The target is a DUF3572 domain-containing protein from Alphaproteobacteria, possibly a single domain of it: MNNHQAENIAIAALQYIAAHETYFDHFLASSGMEAEQIKHAITTVDFQISILDFICLDESLLLSFCQTAEIEPAEPYKAFQYLSYHN

The starting binder is a 122-residue nanobody, numbered sequentially rather than by an antibody scheme: QVQLQESGGGLVQAGGSLRLSCAVSGSIRFILIMGWYRQAPGKQREFVASILSSGRPKYRDSVKGRFTISRDNAKNTVYLQMNSLKPEDTAVYYCNADILPSGGPPEIYDYWGQGTQVTVSS

Modelled complex:
């Protein structure tokens, strides 16, 4: 796991969540954000950690994301750990 | 490399309808928000409507119930159906989108169309 890989997984997770109204609404509410703020936040490590945390806390969401993205179910958690420990 | 192309503006009598379209082309990873702003002469540009990638719309209060925003994600196109038009709706309408381009860093940029004139006669 490196910074580029972890960041790419976080962005893919955002793209997946943002395509689903219920998950997107829940993410925005739990993070205290408006959707319009995402363009300012997306490159920040704190945002990338928060999106990965959100997706990892819901097993059904995590597994459906990983299936769609064609990555191992452990990869989003590895990305979360990487960004949390290197920042 | 990303371009927004508006169409559908024109002259219409009060009470009439117009449908605006905006197609987004270029190297696009995904479009987070698409929307419409308008600017009348001597006034500041104002928000009209937006729609999230998820399909959730938002409207300026003065257009609720008269305007409907929609998007076709497969075509990267946003529409504004404007019904019950009033002379105060007269403005240049601008398409706007928050887009993550493909290639390069994962940054979302704010893109604007050239504008299309909407004129509502009394």
């Amino acid at each position: 796991m490196n910074n580029h890989q972890a960041e790419n997984i976080a962005i893919a997770a955002l793209q997946y969540i943002a395509a689903h109204e219920t998950y997107f609404d829940h993410f925005l509410a739990s993070s205290g954000m408006e959707a319009e703020q995402i363009k300012h936040a997306i490159t920040t490590v704190d945002f990338q950690i928060s999106i990965l945390d959100f997706i990892c806390l819901d097993e059904s969401l995590l597994l459906s994301f990983c299936q769609t993205a064609e990555i191992e179910p452990a990869e989003p958690y590895k990305a979360f750990q990487y960004l949390s420990y290197h920042n | 490399q990303v371009q927004l192309q508006e169409s559908g503006g024109g002259l219409v009598q009060a009470g009439g309808s117009l449908r605006l379209s905006c197609a987004v082309s270029g190297s696009i990873r995904f479009i987070l928000i698409m929307g419409w702003y308008r600017q009348a002469p001597g006034k500041q540009r104002e928000f009209v409507a937006s729609i999230l990638s998820s399909g959730r719309p938002k409207y300026r209060d003065s257009v609720k119930g008269r305007f409907t925003i929609s998007r076709d994600n497969a075509k990267n196109t946003v529409y504004l159906q404007m019904n019950s038009l009033k002379p105060e709706d007269t403005a240049v309408y601008y398409c706007n989108a928050d887009i993550l381009p493909s290639g390069g860093p994962p940054e979302i940029y704010d893109y604007w169309g050239q504008g299309t004139q909407v004129t509502v006669s009394s």

The site is mostly helical. The target presents nonpolar Ile11, Leu14, Ala18, Phe24, Ala35, Ile38 and Ile42, alongside acidic Glu21, Asp25 and Glu36 and basic Lys39. All three nanobody binding loops, CDR1 to CDR3, reach this surface. Every structure and binding outcome here is computed from modelled interfaces, and none is measured. Each variant is built on and compared with the working design, the best binder so far, which is initially the starting sequence.

Changing phenylalanine 30 to tyrosine and proline 106 to isoleucine is strongly disfavored by the calculation. In the working design, CDR1 Phe30 rests against target Leu14 and Gln15, and CDR3 Pro106 against target Glu7 and Ile11. The variant cannot be placed reliably, so a cost for burying the new hydroxyl is only a possibility.

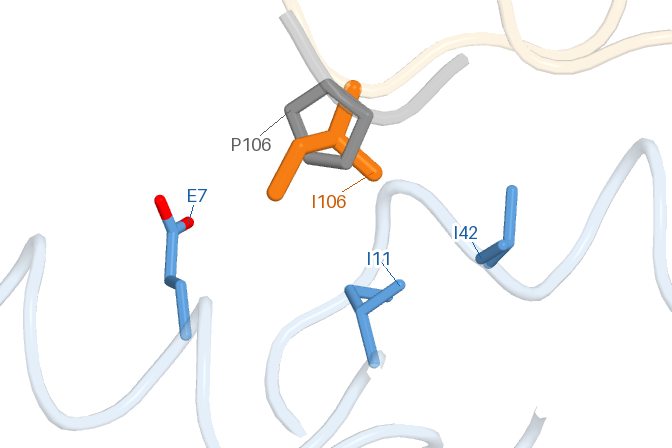
Binder proline 106 to isoleucine, with the old side chain gray, the new one orange, and target Glu7, Ile11 and Ile42 blue. In every panel, a dashed line is a polar contact in that particular model; the discussion ignores those that don't recur across predictions.

Serine 50 to aspartate with serine 53 to arginine, both in CDR2, is expected to hurt greatly. Position 50, previously without a steady partner, now puts a negative charge near target Glu36, which suggests repulsion. Binder Arg53 lies against target Ala18 and Ala19, and its hydrogen bond to the target backbone moves from Ala18 to Gln15.

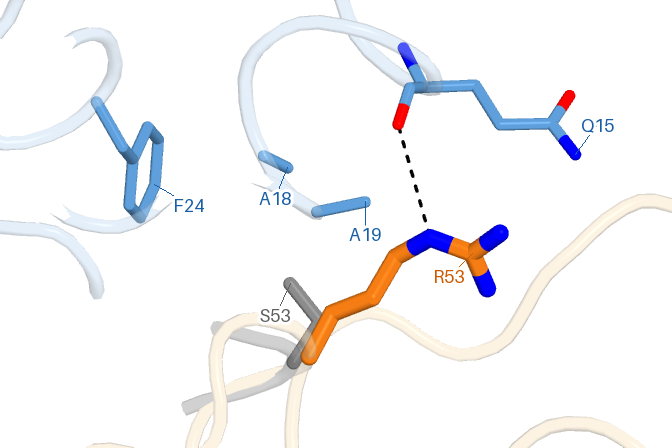
Binder serine 53 to arginine, beside target Gln15, Ala18 and Ala19.

With arginine 29 to tryptophan and isoleucine 108 to tyrosine, the nanobody is much less likely to bind, by the model. CDR1 Arg29 originally hydrogen-bonds to target Asn8 and touches Ile11, while CDR3 Ile108 meets target Lys39 and Ile42. No dependable arrangement emerges to show how the two rings would fit.

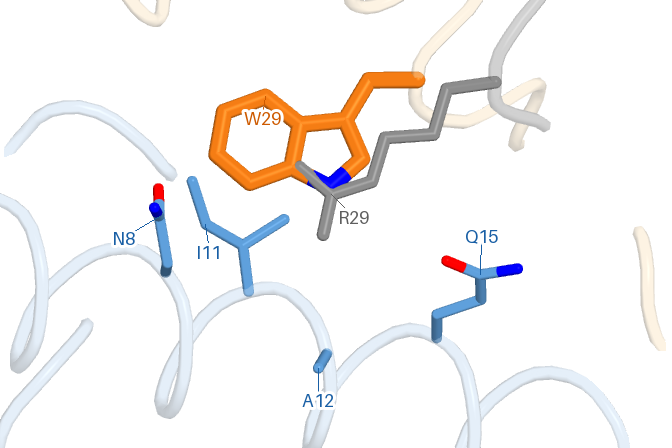
Binder arginine 29 to tryptophan, near target Asn8, Ile11 and Gln15.

For leucine 32 to tyrosine and serine 53 to aspartate, the predicted effect is negative. CDR1 Tyr32 keeps leucine's contacts with target Phe24 and Ile38 and adds packing and a hydrogen bond to the Ala35 backbone. Binder Asp53 touches target Ala19 but loses serine's bond to Ala18, a loss that may outweigh these additions.

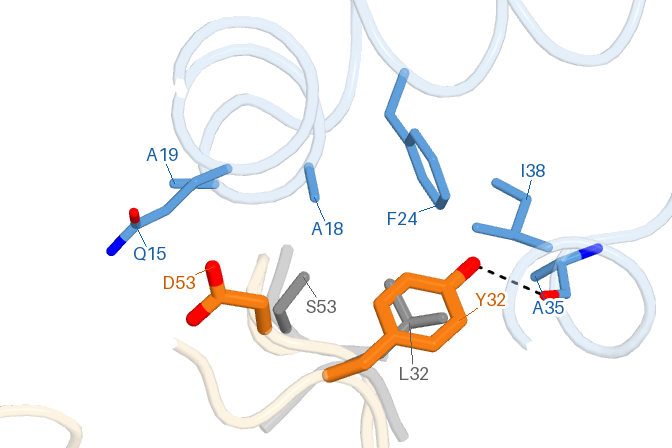
Binder leucine 32 to tyrosine and serine 53 to aspartate, with target Ala18, Ala19, Phe24 and Ala35.

The calculation strongly disfavors serine 54 to glycine with aspartate 98 to lysine. CDR2 Ser54 shares a backbone hydrogen bond with target Ala18 and touches Glu21, and CDR3 Asp98 forms a salt bridge with target Lys39. The variant's placement is uncertain, but turning that bridge into a pair of positive charges is a plausible liability.

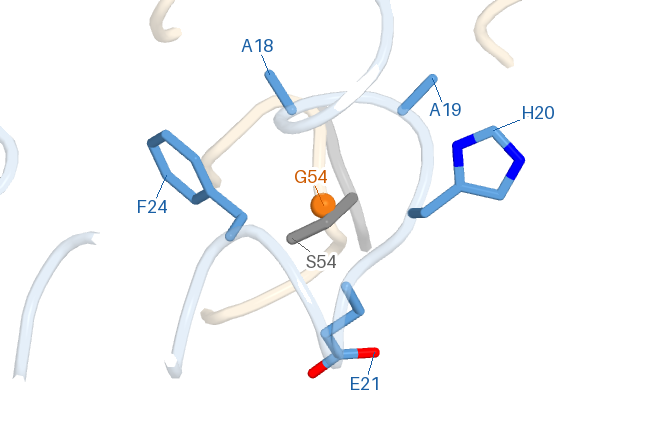
Binder serine 54 to glycine, beside target Ala18, Glu21 and Phe24.

Arginine 29 to tyrosine together with leucine 52 to tyrosine has a large negative predicted effect. Binder Arg29 had engaged target Asn8, and CDR2 Leu52 had nestled against target Phe24 and Ala35. A larger, more polar group may suit that nonpolar patch poorly, although no reliable complex is available to confirm it.

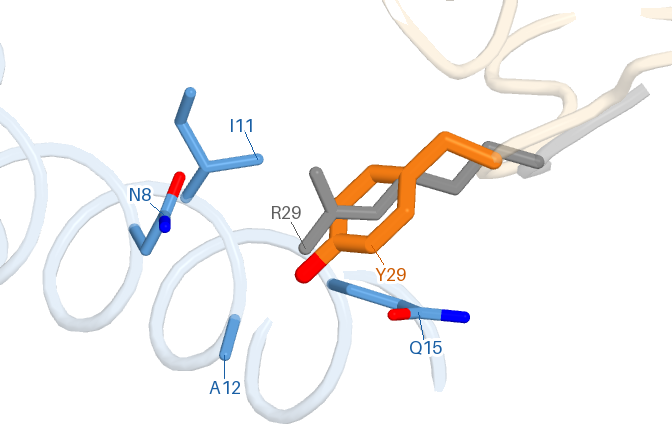
Binder arginine 29 to tyrosine, near target Asn8, Ile11 and Gln15.

Arginine 29 to glutamate with proline 105 to threonine leaves predicted binding about the same, and neither change is kept. Binder Glu29 gives up target Asn8 and Ile11 and only grazes Gln15, while CDR3 position 105 has no steady partner either way. Binder Phe30 trades target Leu14 for Ala18. The arginine's contacts thus appear dispensable.

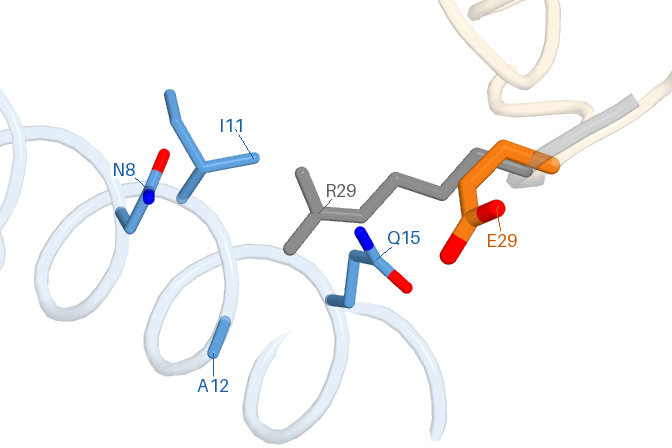
Binder arginine 29 to glutamate, with target Asn8, Ile11 and Gln15.

Changing serine 54 to methionine and arginine 56 to serine is expected to hurt severely. CDR2 Arg56 forms salt bridges with target Glu21 and Asp25, which serine cannot replace, and methionine adds bulk near the backbone bond to target Ala18. Either could explain why the variant finds no well-defined position.

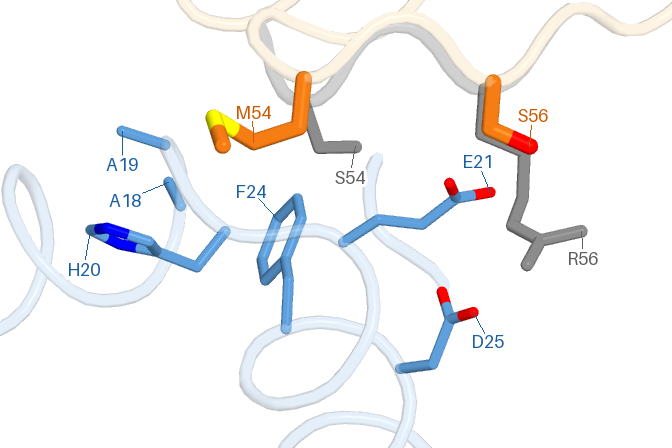
Binder serine 54 to methionine and arginine 56 to serine, overlaid on the earlier design's pose, with target Ala18, Glu21 and Asp25.

A variant carrying leucine 52 to arginine and glutamate 107 to phenylalanine is far less likely to bind, by the model. It puts a charge where leucine met target Phe24 and Ala35, and a ring where CDR3 Glu107 met target Thr43. Its geometry is unresolved, leaving the two effects inseparable.

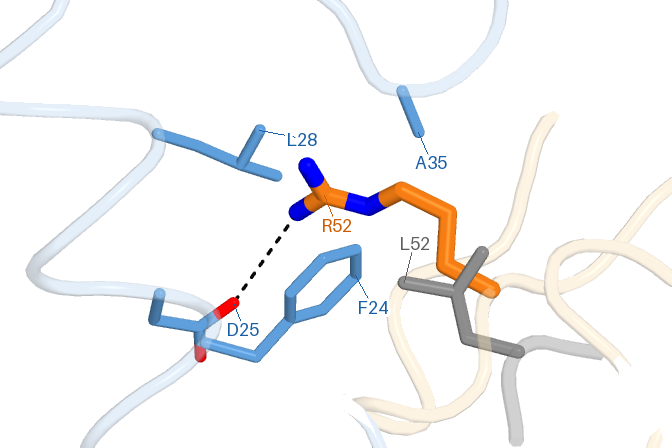
Binder leucine 52 to arginine, near target Phe24, Asp25 and Ala35.

Arginine 29 to phenylalanine with isoleucine 108 to valine is heavily disfavored by the calculation. The phenyl ring cannot hydrogen-bond to target Asn8, and valine offers less surface to target Lys39 and Ile42. Without a trustworthy complex, the size of the drop remains unexplained.

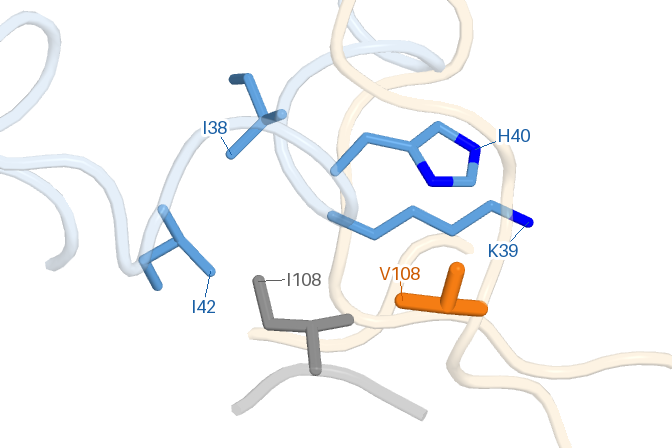
Binder isoleucine 108 to valine, overlaid on the earlier design's pose, with target Lys39 and Ile42.

Aspartate 98 to alanine with isoleucine 108 to phenylalanine is expected to help, and both changes enter the working design. Binder Ala98 touches target Lys39 in place of the salt bridge, while binder Phe108 retains target Lys39 and Ile42 as partners. Elsewhere, binder Phe30 gains target Ala18, and binder Lys58 loses its bridge to target Glu36. Broader nonpolar packing may outweigh the lost charge pairs, but the credit belongs to both changes jointly.

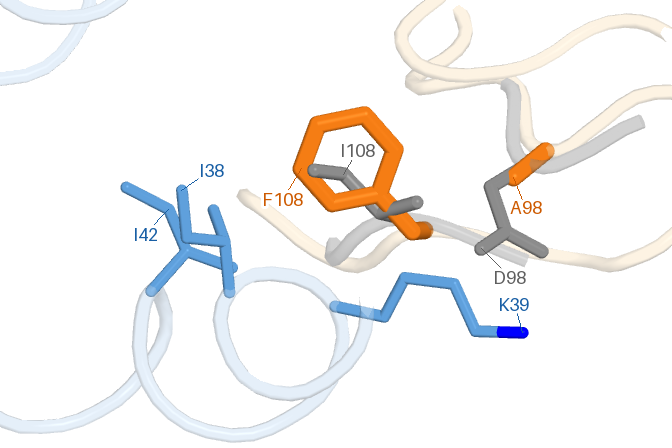
Binder isoleucine 108 to phenylalanine and aspartate 98 to alanine, with target Ile38, Lys39 and Ile42.

Serine 54 to glycine with leucine 100 to methionine is favored by the calculation and becomes the working design. Binder Gly54 keeps the bond to target Ala18, which needs no side chain, and CDR3 Met100 settles against target Ile11, which leucine only brushed. Binder Arg56 gains packing against target Glu21, while binder Arg29 loses a bond to the target's Asn8 backbone. Glycine's acceptance here points to binder Lys98 as the earlier problem, though the backgrounds differ.

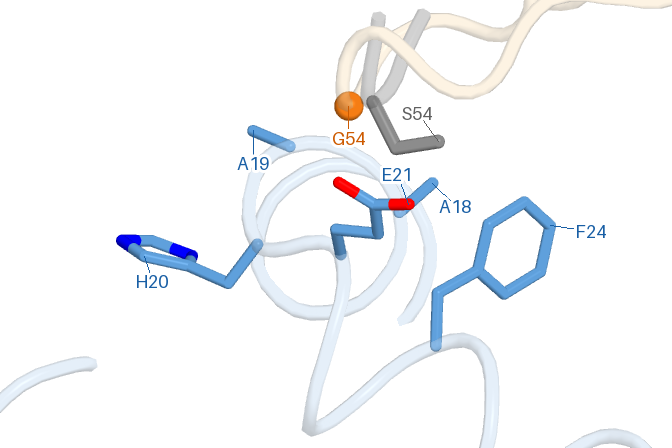
Binder serine 54 to glycine, with target Ala18, Glu21 and Phe24.

The predicted effect of phenylalanine 30 to leucine and phenylalanine 108 to aspartate is strongly negative. The first ring covers target Leu14, Gln15 and Ala18, and the second covers target Lys39 and Ile42. The variant has no clear docking position, so any attraction between aspartate and lysine apparently fails to compensate for the lost packing.

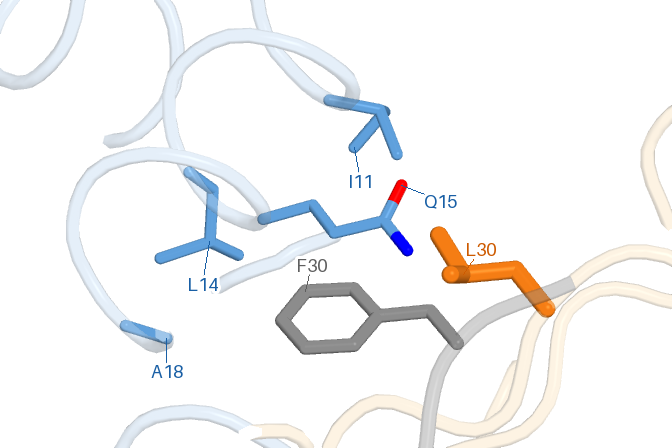
Binder phenylalanine 30 to leucine, beside target Leu14, Gln15 and Ala18.

Alanine 98 to valine with phenylalanine 108 to isoleucine makes binding much less likely, by the model. Both positions adjoin target Lys39 in the working design, and the variant cannot be positioned with confidence. Isoleucine was accommodated in the starting binder, so crowding by the branched valine may contribute alongside loss of the ring.

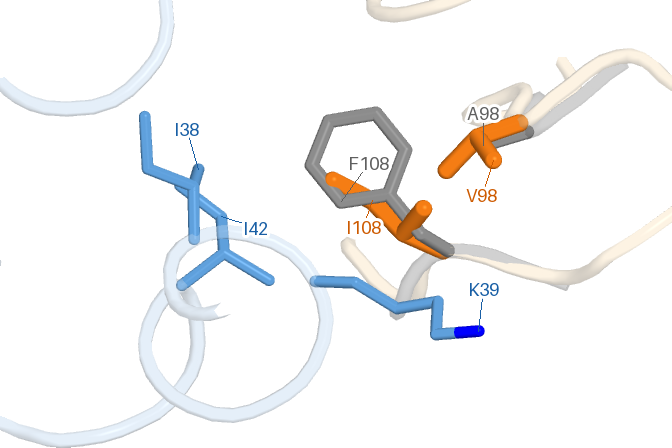
Binder phenylalanine 108 to isoleucine and alanine 98 to valine, near target Ile38, Lys39 and Ile42.

Leucine 32 to phenylalanine with glycine 54 to tyrosine is expected to hurt greatly. Binder Phe32 extends from target Ile38 to Phe24, Ala35 and Lys39. Binder Tyr54 spreads over target Ala19, His20, Glu21 and Phe24 and bonds to Asp25, but loses the backbone bond to Ala18. Binder Phe30 and Arg56 also lose packing against target Ala18 and Glu21, respectively, suggesting that the added bulk displaces more useful contacts.

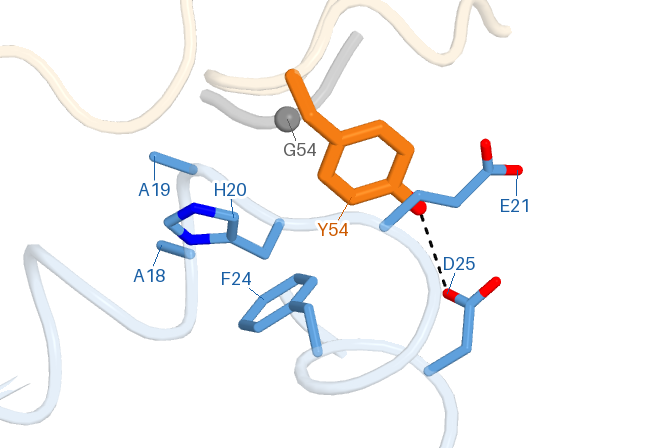
Binder glycine 54 to tyrosine, with target Ala18, Glu21, Phe24 and Asp25.

The calculation is essentially indifferent to glycine 54 to serine with lysine 58 to arginine, so the working design stands. Binder Ser54 preserves the backbone bond to target Ala18 and adds contact with Glu21 and Phe24. CDR2 Lys58 only skimmed target Glu34, and arginine finds no lasting partner.

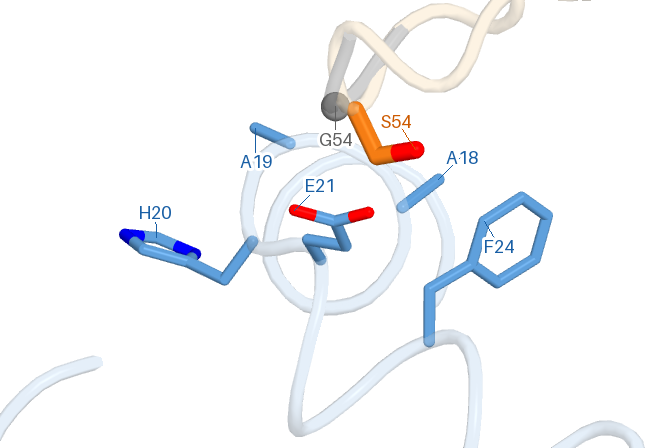
Binder glycine 54 to serine, beside target Ala18, Glu21 and Phe24.

Glycine 54 to serine with proline 106 to isoleucine has a roughly neutral predicted effect and is not kept. Serine again bonds to target Ala18 and touches Glu21 and Phe24, while binder Ile106 holds target Ile11 but loses Glu7. This tolerance casts suspicion on binder Tyr30 in the first variant, although the surrounding sequence now differs.

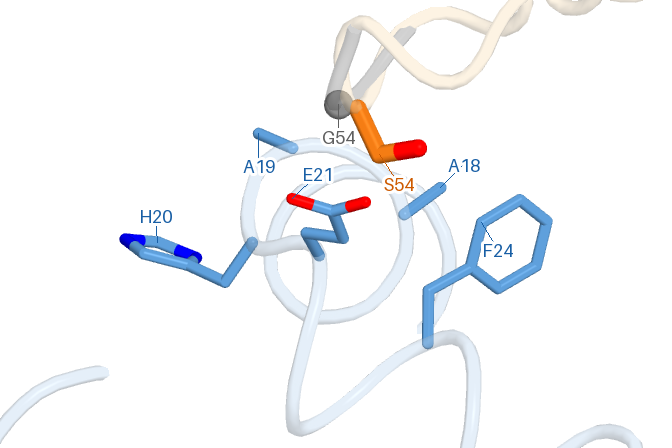
Binder glycine 54 to serine, near target Ala18, Glu21 and Phe24.

Leucine 52 to glycine with proline 106 to glycine is strongly disfavored by the calculation. Binder Gly52 loses target Phe24 and Ala35, and binder Gly106 exchanges packing against target Glu7 and Ile11 for glancing contact with Ile11, Ile42 and Thr43. Lost nonpolar surface and looser loops are both plausible causes.

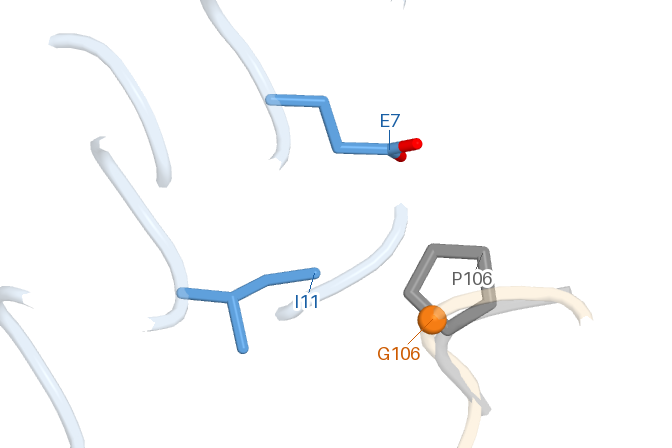
Binder proline 106 to glycine, with target Glu7 and Ile11.

For isoleucine 33 to leucine and arginine 56 to proline, the predicted effect is large and negative. CDR1 Leu33 scarcely reaches target Glu36, against which isoleucine rested. Binder Pro56 only brushes target Glu21 and Asp25, forfeiting the salt bridge to the latter. New contact between binder Leu32 and target Lys39 seems insufficient to offset these losses.

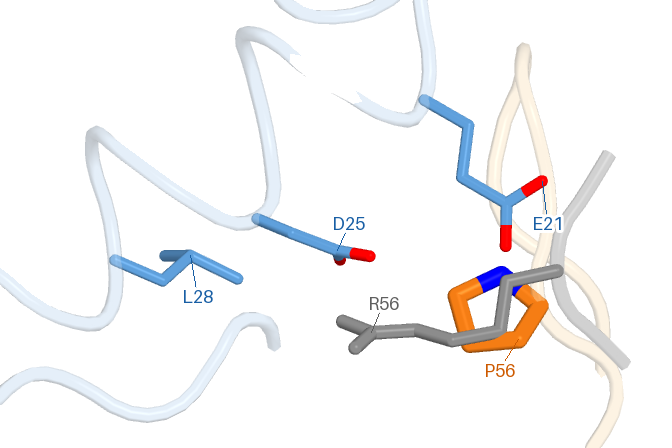
Binder arginine 56 to proline, beside target Glu21, Asp25 and Leu28.

The best design combines aspartate 98 to alanine, isoleucine 108 to phenylalanine, serine 54 to glycine and leucine 100 to methionine. The calculation favors it strongly over the start and predicts its interface with confidence.

Its sequence is: QVQLQESGGGLVQAGGSLRLSCAVSGSIRFILIMGWYRQAPGKQREFVASILSGGRPKYRDSVKGRFTISRDNAKNTVYLQMNSLKPEDTAVYYCNAAIMPSGGPPEFYDYWGQGTQVTVSS

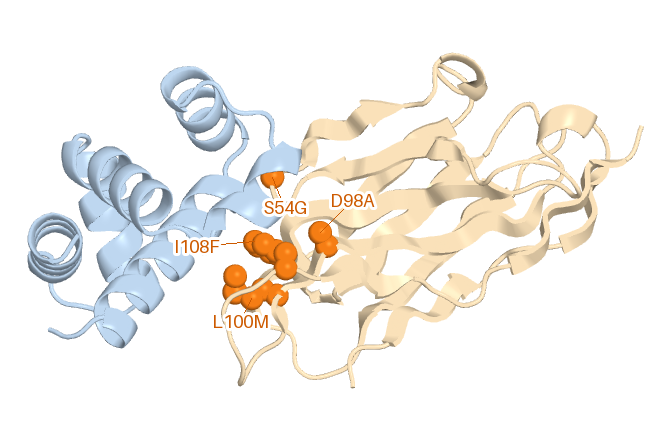
The final complex, with the target pale blue, the binder pale orange, and side chains that differ from the start as orange spheres.

The predictions favor a binder that covers the target's nonpolar surface with well-fitted side chains. Binder Phe30 lies over target Leu14, Gln15 and Ala18, binder Leu32 meets target Ile38, and binder Leu52 meets target Phe24 and Ala35. In CDR3, Met100 and Pro106 cover target Ile11, and small Ala98 pairs with aromatic Phe108 at target Lys39, with the ring also reaching Ile42. Binder Ile33 adds packing against target Glu36.

The favored polar contacts are a backbone bond from glycine or serine at binder position 54 to target Ala18, and salt bridges from binder Arg56 to target Asp25 and binder Asp110 to target Lys39. Because all changes come in pairs, individual preferences remain inferences. With that caution, the predictions argue against aromatic residues at binder positions 29 and 32, bulk at 54, an acid at 50 near target Glu36, and replacing binder Phe30, Leu52, Ser53, Arg56 or Phe108. Extra contacts are not expected to help when they cost the hydrogen bonds to target Ala18.